Q: What surface does this minibinder cover on its target, a DUF4157 domain-containing protein from unclassified Chloroflexota?

Target: MLAWEIQEARRVFLDQIDYEAVRLHECTDWPDRINRIGTWIKRMPPSDRHNAITLGNHCYFPVPLLKAPVAPGDARLELFSWLVHELTHVWQFQKMGWRYLALALKAQVRQGAEAYKFGDETGLIEAFTQGCSFNDFNLEQQGDIARYYYERIARGQDVQAWAPFIAQLQGLDSPVSVA

Starting binder: MYTDEEYKRKLALFYELEKKVEGDIELSIELYARIARRYLREARGGEYSEEILALALFFYIRFIRFFVKNVDDEEAFDRAVDEEARFFSRQLSR

In silico complex, binder last:
């Protein structure tokens, strides 16, 4: 990872990821070839998020990655927040090993496109009120919570609803149940 | 690097085997797991190839999809996942 990429990722993960172990791969065509053949045979649903693949510490993207930081209003900010989603899978891998892959796939199989939906700001407020932790979200929801947290902090937007869950991801949580 | 024709040939052989075990849940699970493990072993033998890992991933996805759709037993799923995760750890060099 580039130094600026690590600096931006640290806004989300702090030092909870071993960034020196991470390998980013851009313009990767292998996933698209396998998916094309599989889609013809299996009718797999298309998704923008399914075009990137994380395997352990390796993140594979079908497009070029950013060379430098972008301004908050730049549409290319979403390319970096997409990387934040994939880095959440690296975080899961570094914590639980290869089990992360099966658990993420299970969520996708059971819920399809709904597997990623965490309910946005309102859903996080409700989850916190119910005494949920970050670990109560499925692994794809965890990725998108981190992704949209990054987008909000990069745009200078409010993140109060994210804060207790991101603190748990960051290893800073107090297990204070308000119930 | 495998060509599209080489991928098609490998998948065609797999679909022949899949058809032979169709309707037998235990044999189908075993088939998907064995094929995924075979490709993971091949990847271990040196620098692991993205092509071989992609094939292993393809069959591992089918293993998980089939298990989740056909076996309503969360403890059995967790045990199978733990076994496969230990296999991944042993086969993939850093």
């Amino acid at each position: 990872m580039l130094a600026w990429e690590i600096q931006e990722a640290r806004r989300v993960f702090l030092d909870q990821i071993d960034y020196e172990a991470v390998r980013l791969h851009e313009c990767t065509d292998w996933p698209d070839r396998i998916n094309r053949i599989g889609t013809w045979i299996k009718r797999m649903p298309p998704s923008d998020r399914h075009n990137a693949i994380t395997l352990g510490n390796h993140c594979y993207f079908p497009v070029p990655l950013l060379k430098a930081p972008v301004a908050p209003g730049d549409a290319r900010l979403e390319l970096f927040s997409w990387l934040v989603h994939e880095l959440t899978h690296v975080w899961q891998f570094q914590k639980m090993g290869w089990r992360y892959l099966a658990l993420a796939l299970k969520a996708q199989v059971r819920q399809g496109a709904e597997a990623y939906k965490f309910g946005d700001e309102t859903g996080l407020i409700e989850a916190f009120t119910q005494g949920c932790s970050f670990n109560d979200f499925n692994l794809e929801q965890q990725g998108d919570i981190a992704r949209y947290y990054y987008e909000r902090i990069a745009r200078g937007q409010d993140v109060q609803a994210w804060a207790p869950f991101i603190a748990q991801l960051q290893g800073l949580d107090s297990p204070v149940s308000v119930a | 690097m495998y060509t599209d024709e080489e991928y098609k040939r490998k998948l065609a052989l797999f679909y022949e085997l899949e058809k032979k075990v169709e309707g037998d849940i235990e044999l189908s699970i075993e088939l998907y797991a064995r094929i995924a493990r075979r490709y993971l072993r091949e990847a271990r033998g040196g620098e692991y190839s993205e092509e071989i890992l992609a094939l292993a991933l393809f069959f591992y996805i089918r293993f998980i999809r089939f298990f989740v759709k056909n076996v309503d037993d969360e403890e059995a799923f967790d045990r199978a996942v733990d076994e496969e995760a230990r296999f991944f750890s042993r086969q993939l060099s850093r």

A: Mainly two helical stretches, where greasy side chains such as the target's Ile34, Ile37, Trp98 and Leu105 lie among arginines and lysines. The binder meets them with its first, third and fourth helices. All structures and outcomes here are computed, not measured.

Q: What does the mutant V68S/F88Y do?

A: The binder's Val68 rests against the target's Lys106, Val109 and Arg110, and its Phe88 against the target's Trp98. The pair is predicted to diminish binding. Tyr88 keeps its contact, but the small, polar Ser68 only grazes its neighbors, the likelier cause.

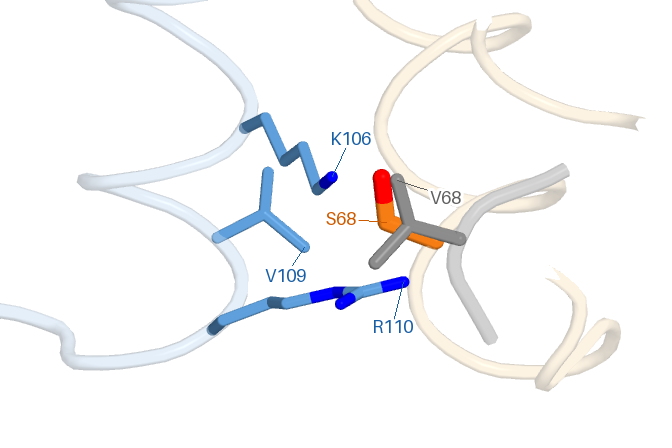
V68S beside the target's Lys106, Val109 and Arg110, with the old side chain gray, the new orange and target residues blue. In every panel, a dashed line is a polar contact in that particular model; only those that persist from model to model count as bonds in the text.

Q: And R65T?

A: Arg65, in the binder's third helix, touches the target's Val109. The predicted effect is positive, making this the baseline. Thr65 keeps that contact, and shedding a long, positive side chain may suit a surface already rich in positive charge.

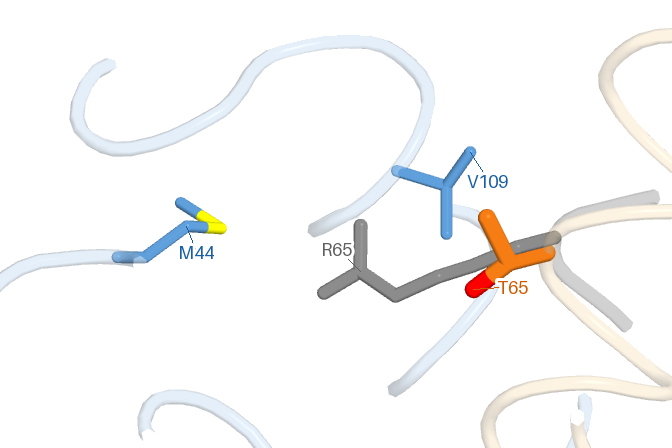
R65T with the target's Met44 and Val109.

Q: What about E51D/S93D?

A: The binder's Glu51 hardly reaches the target's Arg33, and its Ser93 has no steady partner. This mutant comes out ahead in the prediction, and both substitutions join the baseline. Asp51 forms a salt bridge with Arg33, while Asp93 hydrogen-bonds to the target's Trp98. Either could explain the gain.

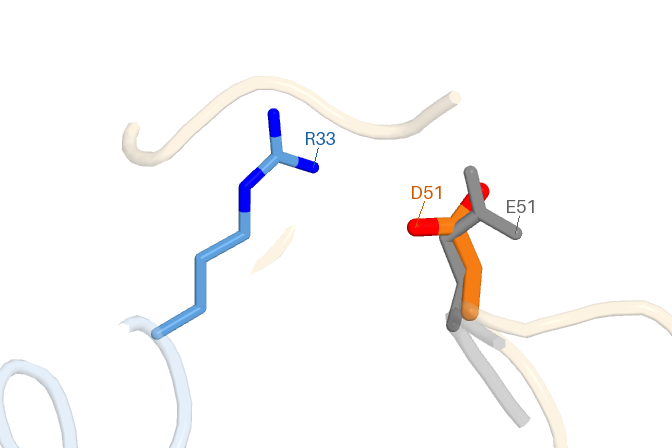
E51D with the target's Arg33.

Q: How does A85S fare?

A: Ala85, in the binder's fourth helix, lies against the target's Trp98 and Arg99. Serine is predicted to be harmless but no help, so the baseline stands. It keeps both contacts and hydrogen-bonds to Arg99's backbone, perhaps just repaying the cost of shielding a hydroxyl from water.

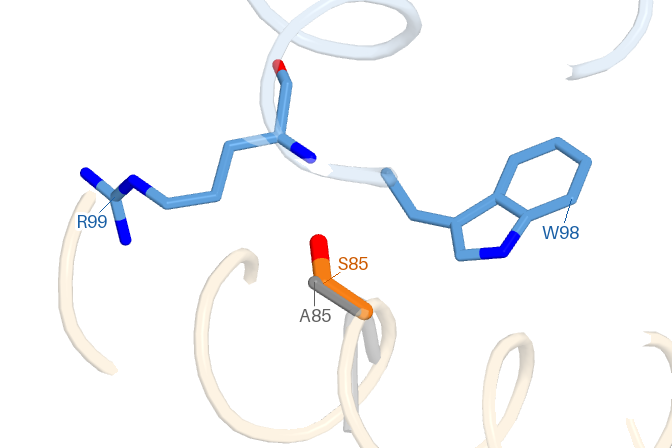
A85S with the target's Trp98 and Arg99.

Q: What happens with F58L?

A: The binder's Phe58 spreads across the target's Ile34, Ile37, Gly38, Ile41 and Met44. Predicted binding is about level, and phenylalanine stays. Leu58 retains only Ile37, suggesting that the ring's broad coverage is worth little.

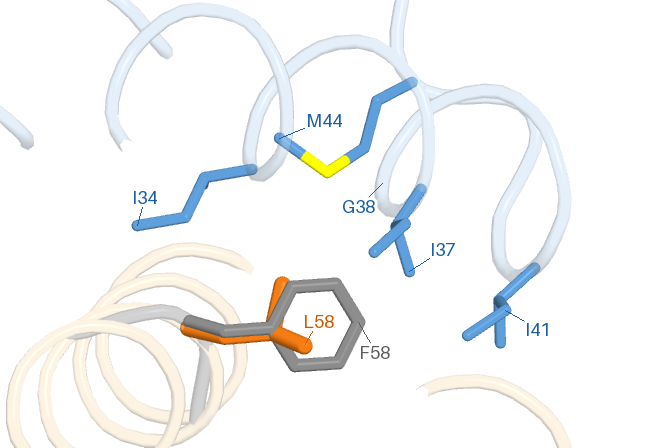
F58L with the target's Ile34, Ile37, Gly38, Ile41 and Met44.

Q: And E18D?

A: Glu18, in the binder's first helix, forms a salt bridge with the target's Arg43. The predicted effect is neutral, leaving the baseline alone. The shorter aspartate makes the same bridge, so either length seems adequate.

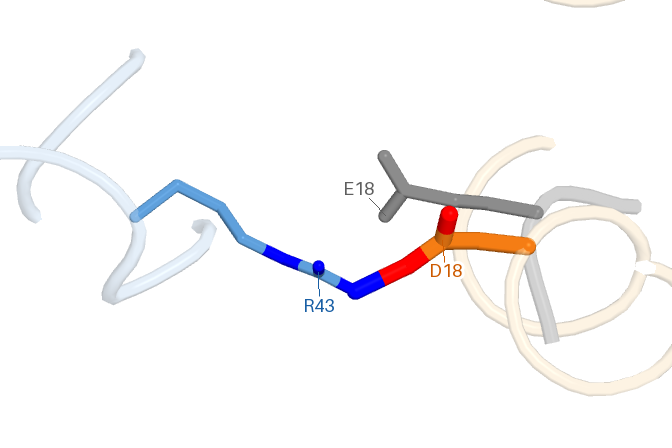
E18D with the target's Arg43.

Q: What does E22K/L92Y do?

A: The binder's Glu22 sits in a loop without a steady target contact, and its Leu92 leans on the target's Trp98. The prediction hardly moves, and neither substitution is kept. Lys22 also finds no partner. Tyr92 still meets Trp98, possibly offsetting the loss of the hydrogen bond from the binder's Asp93.

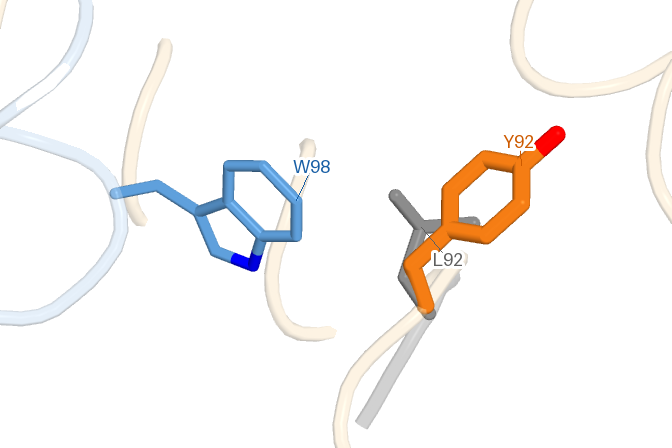
L92Y with the target's Trp98.

Q: How about E50N?

A: Glu50, in the binder's third helix, lies against the target's Trp30. Asparagine makes no real predicted difference and is not adopted. It merely brushes the target's Trp30 and Arg33, so the original contact probably contributes little.

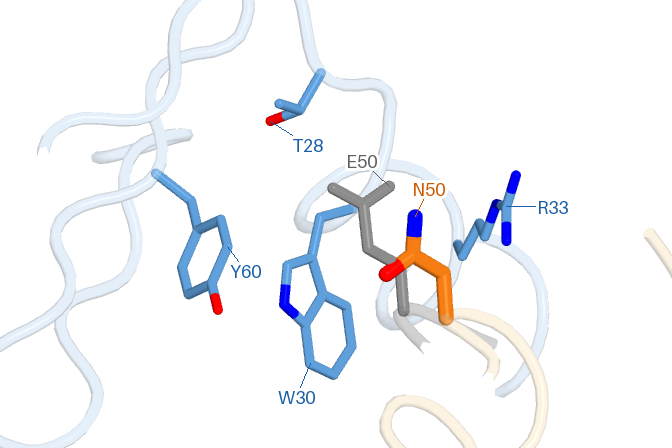
E50N with the target's Thr28, Trp30, Arg33 and Tyr60.

Q: And Y7I/V68G?

A: The binder's Tyr7 touches the target's Ile37, while its Val68 covers the target's Lys106, Val109 and Arg110. The result is a large predicted loss. Ile7 reaches the target's Ile34 as well as Ile37, but Gly68 barely meets Val109 and Arg110. Glycine removes packing and tends to destabilize helices, so it is the stronger suspect, though Ile7 may contribute.

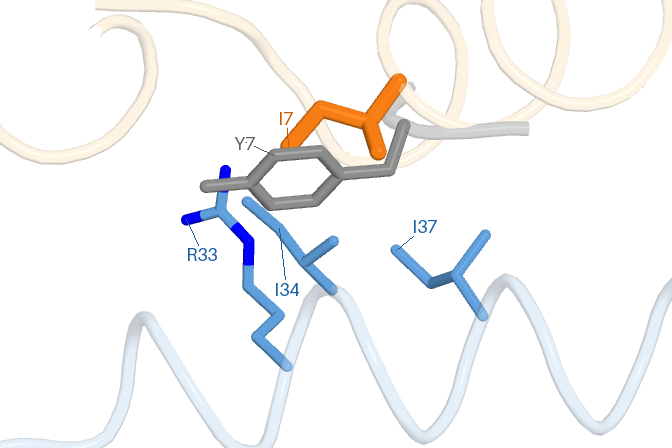
Y7I with the target's Arg33, Ile34 and Ile37.

Q: What about K8R/F77M?

A: The binder's Lys8 skims the target's Trp40, and its Phe77 presses on the target's Lys106. This mutant is predicted to be harmful. Arg8 settles against Trp40, but Met77 has no steady contact, and the binder's Glu18 loses its bridge to the target's Arg43. The missing ring against lysine's hydrocarbon stem may be responsible.

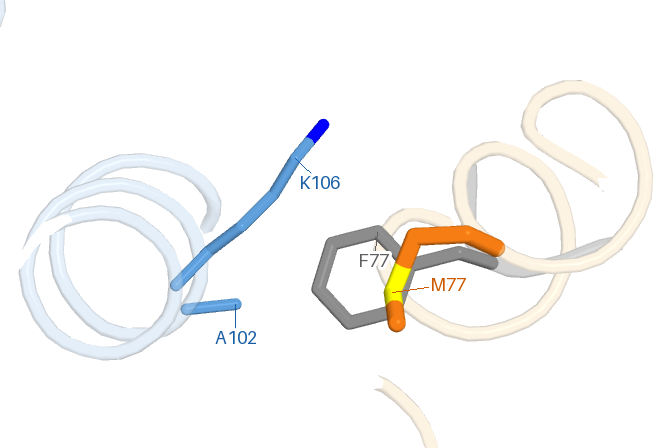
F77M with the target's Ala102 and Lys106.

Q: How does F77D/S89F fare?

A: The binder's Phe77 rests on the target's Lys106, and its Ser89 scarcely touches the target's Trp98. The mutant comes out far behind in the prediction. Phe89 contacts the target's Trp98 and Leu101, with a backbone hydrogen bond to Trp98, but Asp77 holds nothing steadily. The salt bridge to Lys106 shifts from the binder's Glu74 to its Asp78. Losing Phe77 may again matter, or the bulky Phe89 may disturb the fit.

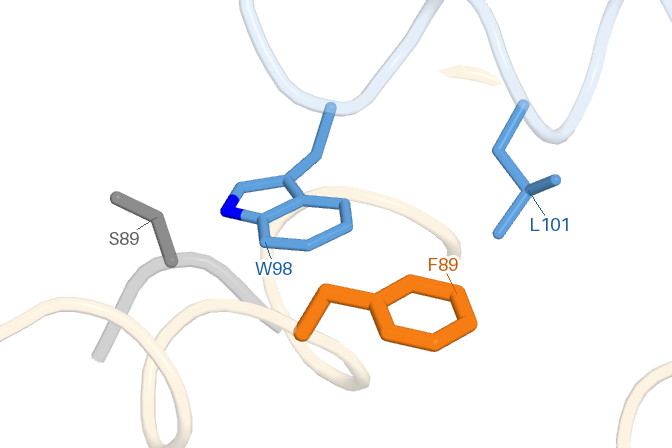
S89F with the target's Trp98 and Leu101, the old binder overlaid on the new pose.

Q: And D4A/Y7L?

A: The binder's Asp4 bridges to the target's Arg36 and touches its Trp40, while the binder's Tyr7 meets the target's Ile37. Predicted binding is essentially unchanged, as is the baseline. Ala4 only grazes Ile37, whereas Leu7 contacts both it and the target's Ile34. The bridge may be dispensable, or leucine may compensate.

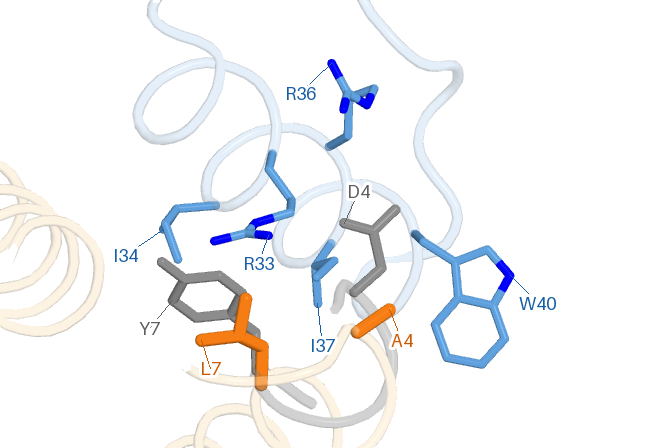
D4A/Y7L with the target's Arg33, Ile34, Arg36, Ile37 and Trp40.

Q: What happens with F58S/F88M?

A: The binder's Phe58 spans the target's Ile34, Ile37, Gly38, Ile41 and Met44, and its Phe88 touches the target's Trp98 and Leu101. The pair is predicted to boost binding and enters the baseline. Ser58 hydrogen-bonds to Ile34's backbone and touches Ile37, while Met88 keeps Trp98. The binder's Tyr15 also gains a hydrogen bond to the target's Trp40 backbone, and its Phe59 reaches Ile41. Less bulk may let the helices settle better, but neither substitution can be credited alone.

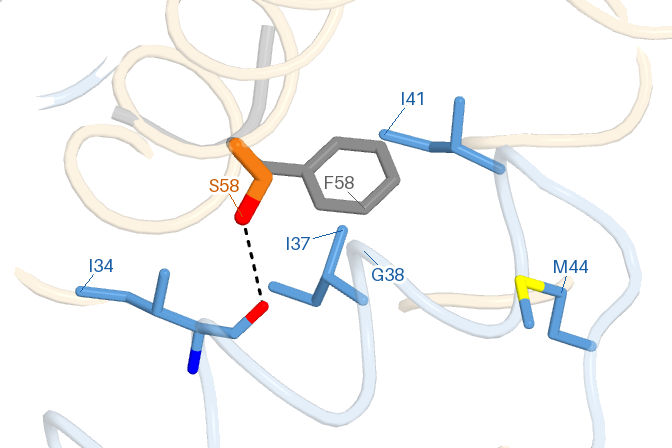
F58S with the target's Ile34, Ile37, Gly38, Ile41 and Met44.

Q: What about D51L/T65I?

A: The binder's Asp51 pairs with the target's Arg33, and its Thr65 touches the target's Val109. The predicted effect is negative. Ile65 keeps its contact, while Leu51 lies against Arg33 without answering its charge. That lost bridge is a plausible cause, although the binder's Asp4 switches to Arg33 from the target's Arg36.

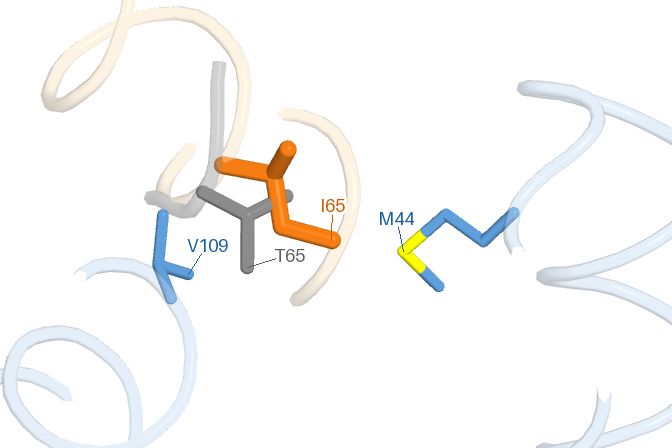
T65I with the target's Met44 and Val109.

Q: And I64P?

A: Ile64, within the binder's third helix, nestles against the target's Ala102 and Leu105. Proline is predicted to diminish binding sharply. No reliable bound arrangement emerges, so new contacts cannot be described. Proline lacks the backbone hydrogen a helix needs and probably distorts this central one.

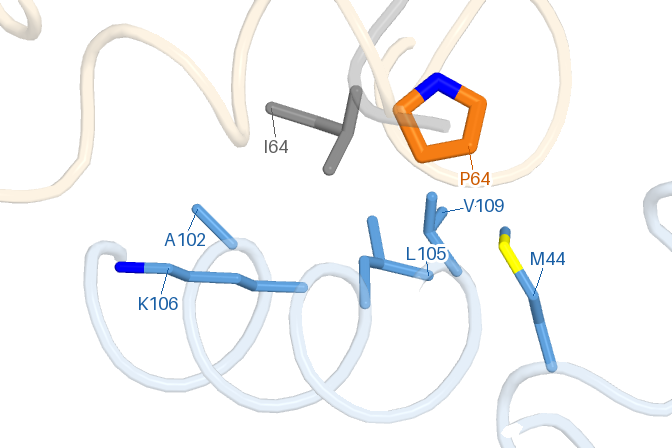
I64P with the target's Met44, Ala102, Leu105, Lys106 and Val109.

Q: How does Y7L/E50P fare?

A: The binder's Tyr7 now touches the target's Arg33, Ile37 and Trp40, and its Glu50 the target's Trp30. This is a predicted loss. Leu7 keeps Ile37 and Trp40, and Pro50 keeps Trp30, so the contacts explain little. Leucine was tolerated alongside D4A, which points toward proline straining the helix, though the baseline has changed since.

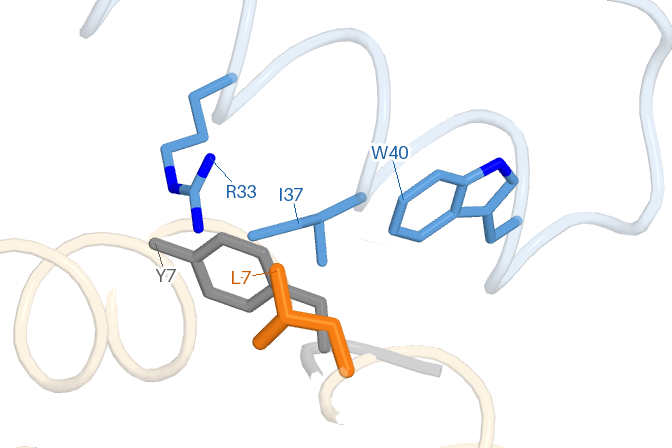
Y7L with the target's Arg33, Ile37 and Trp40.

Q: Which design is best overall?

A: The one carrying E51D/F58S/R65T/F88M/S93D. It comes out far ahead of the start in the prediction, with a confidently modelled interface.

Final binder: MYTDEEYKRKLALFYELEKKVEGDIELSIELYARIARRYLREARGGEYSEDILALALSFYIRFITFFVKNVDDEEAFDRAVDEEARFMSRQLDR

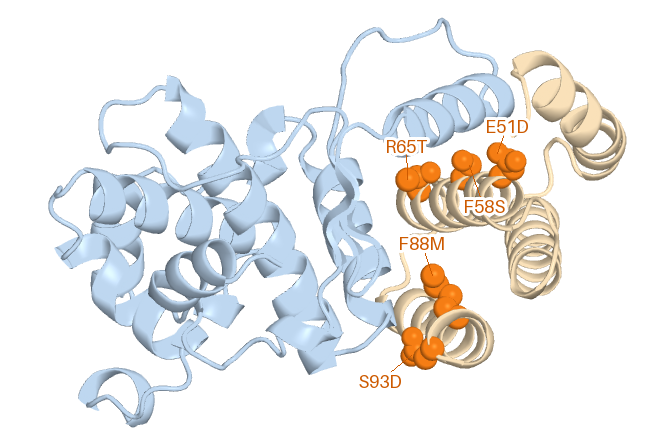
The final complex, target pale blue and binder pale orange, with side chains that differ from the start as orange spheres.

Q: What does this target want from a binder?

A: The predictions favor hydrophobic packing on the helix bearing the target's Leu105 and Lys106, supplied by the binder's Ile64, Val68 and aromatic Phe77. They also favor acids facing target arginines, such as the binder's Asp51 opposite Arg33. On the binder, threonine is preferred to arginine at 65, serine at 58 works together with methionine at 88, and Asp93 offers a hydrogen bond to the target's Trp98. Binder positions 18, 85 and 92 tolerate the alternatives tried.

The predictions argue against proline in the third helix, shrinking Val68, replacing Phe77 and making position 51 greasy. Apart from R65T and I64P, the gains and losses come from paired substitutions, so each position's share remains an inference.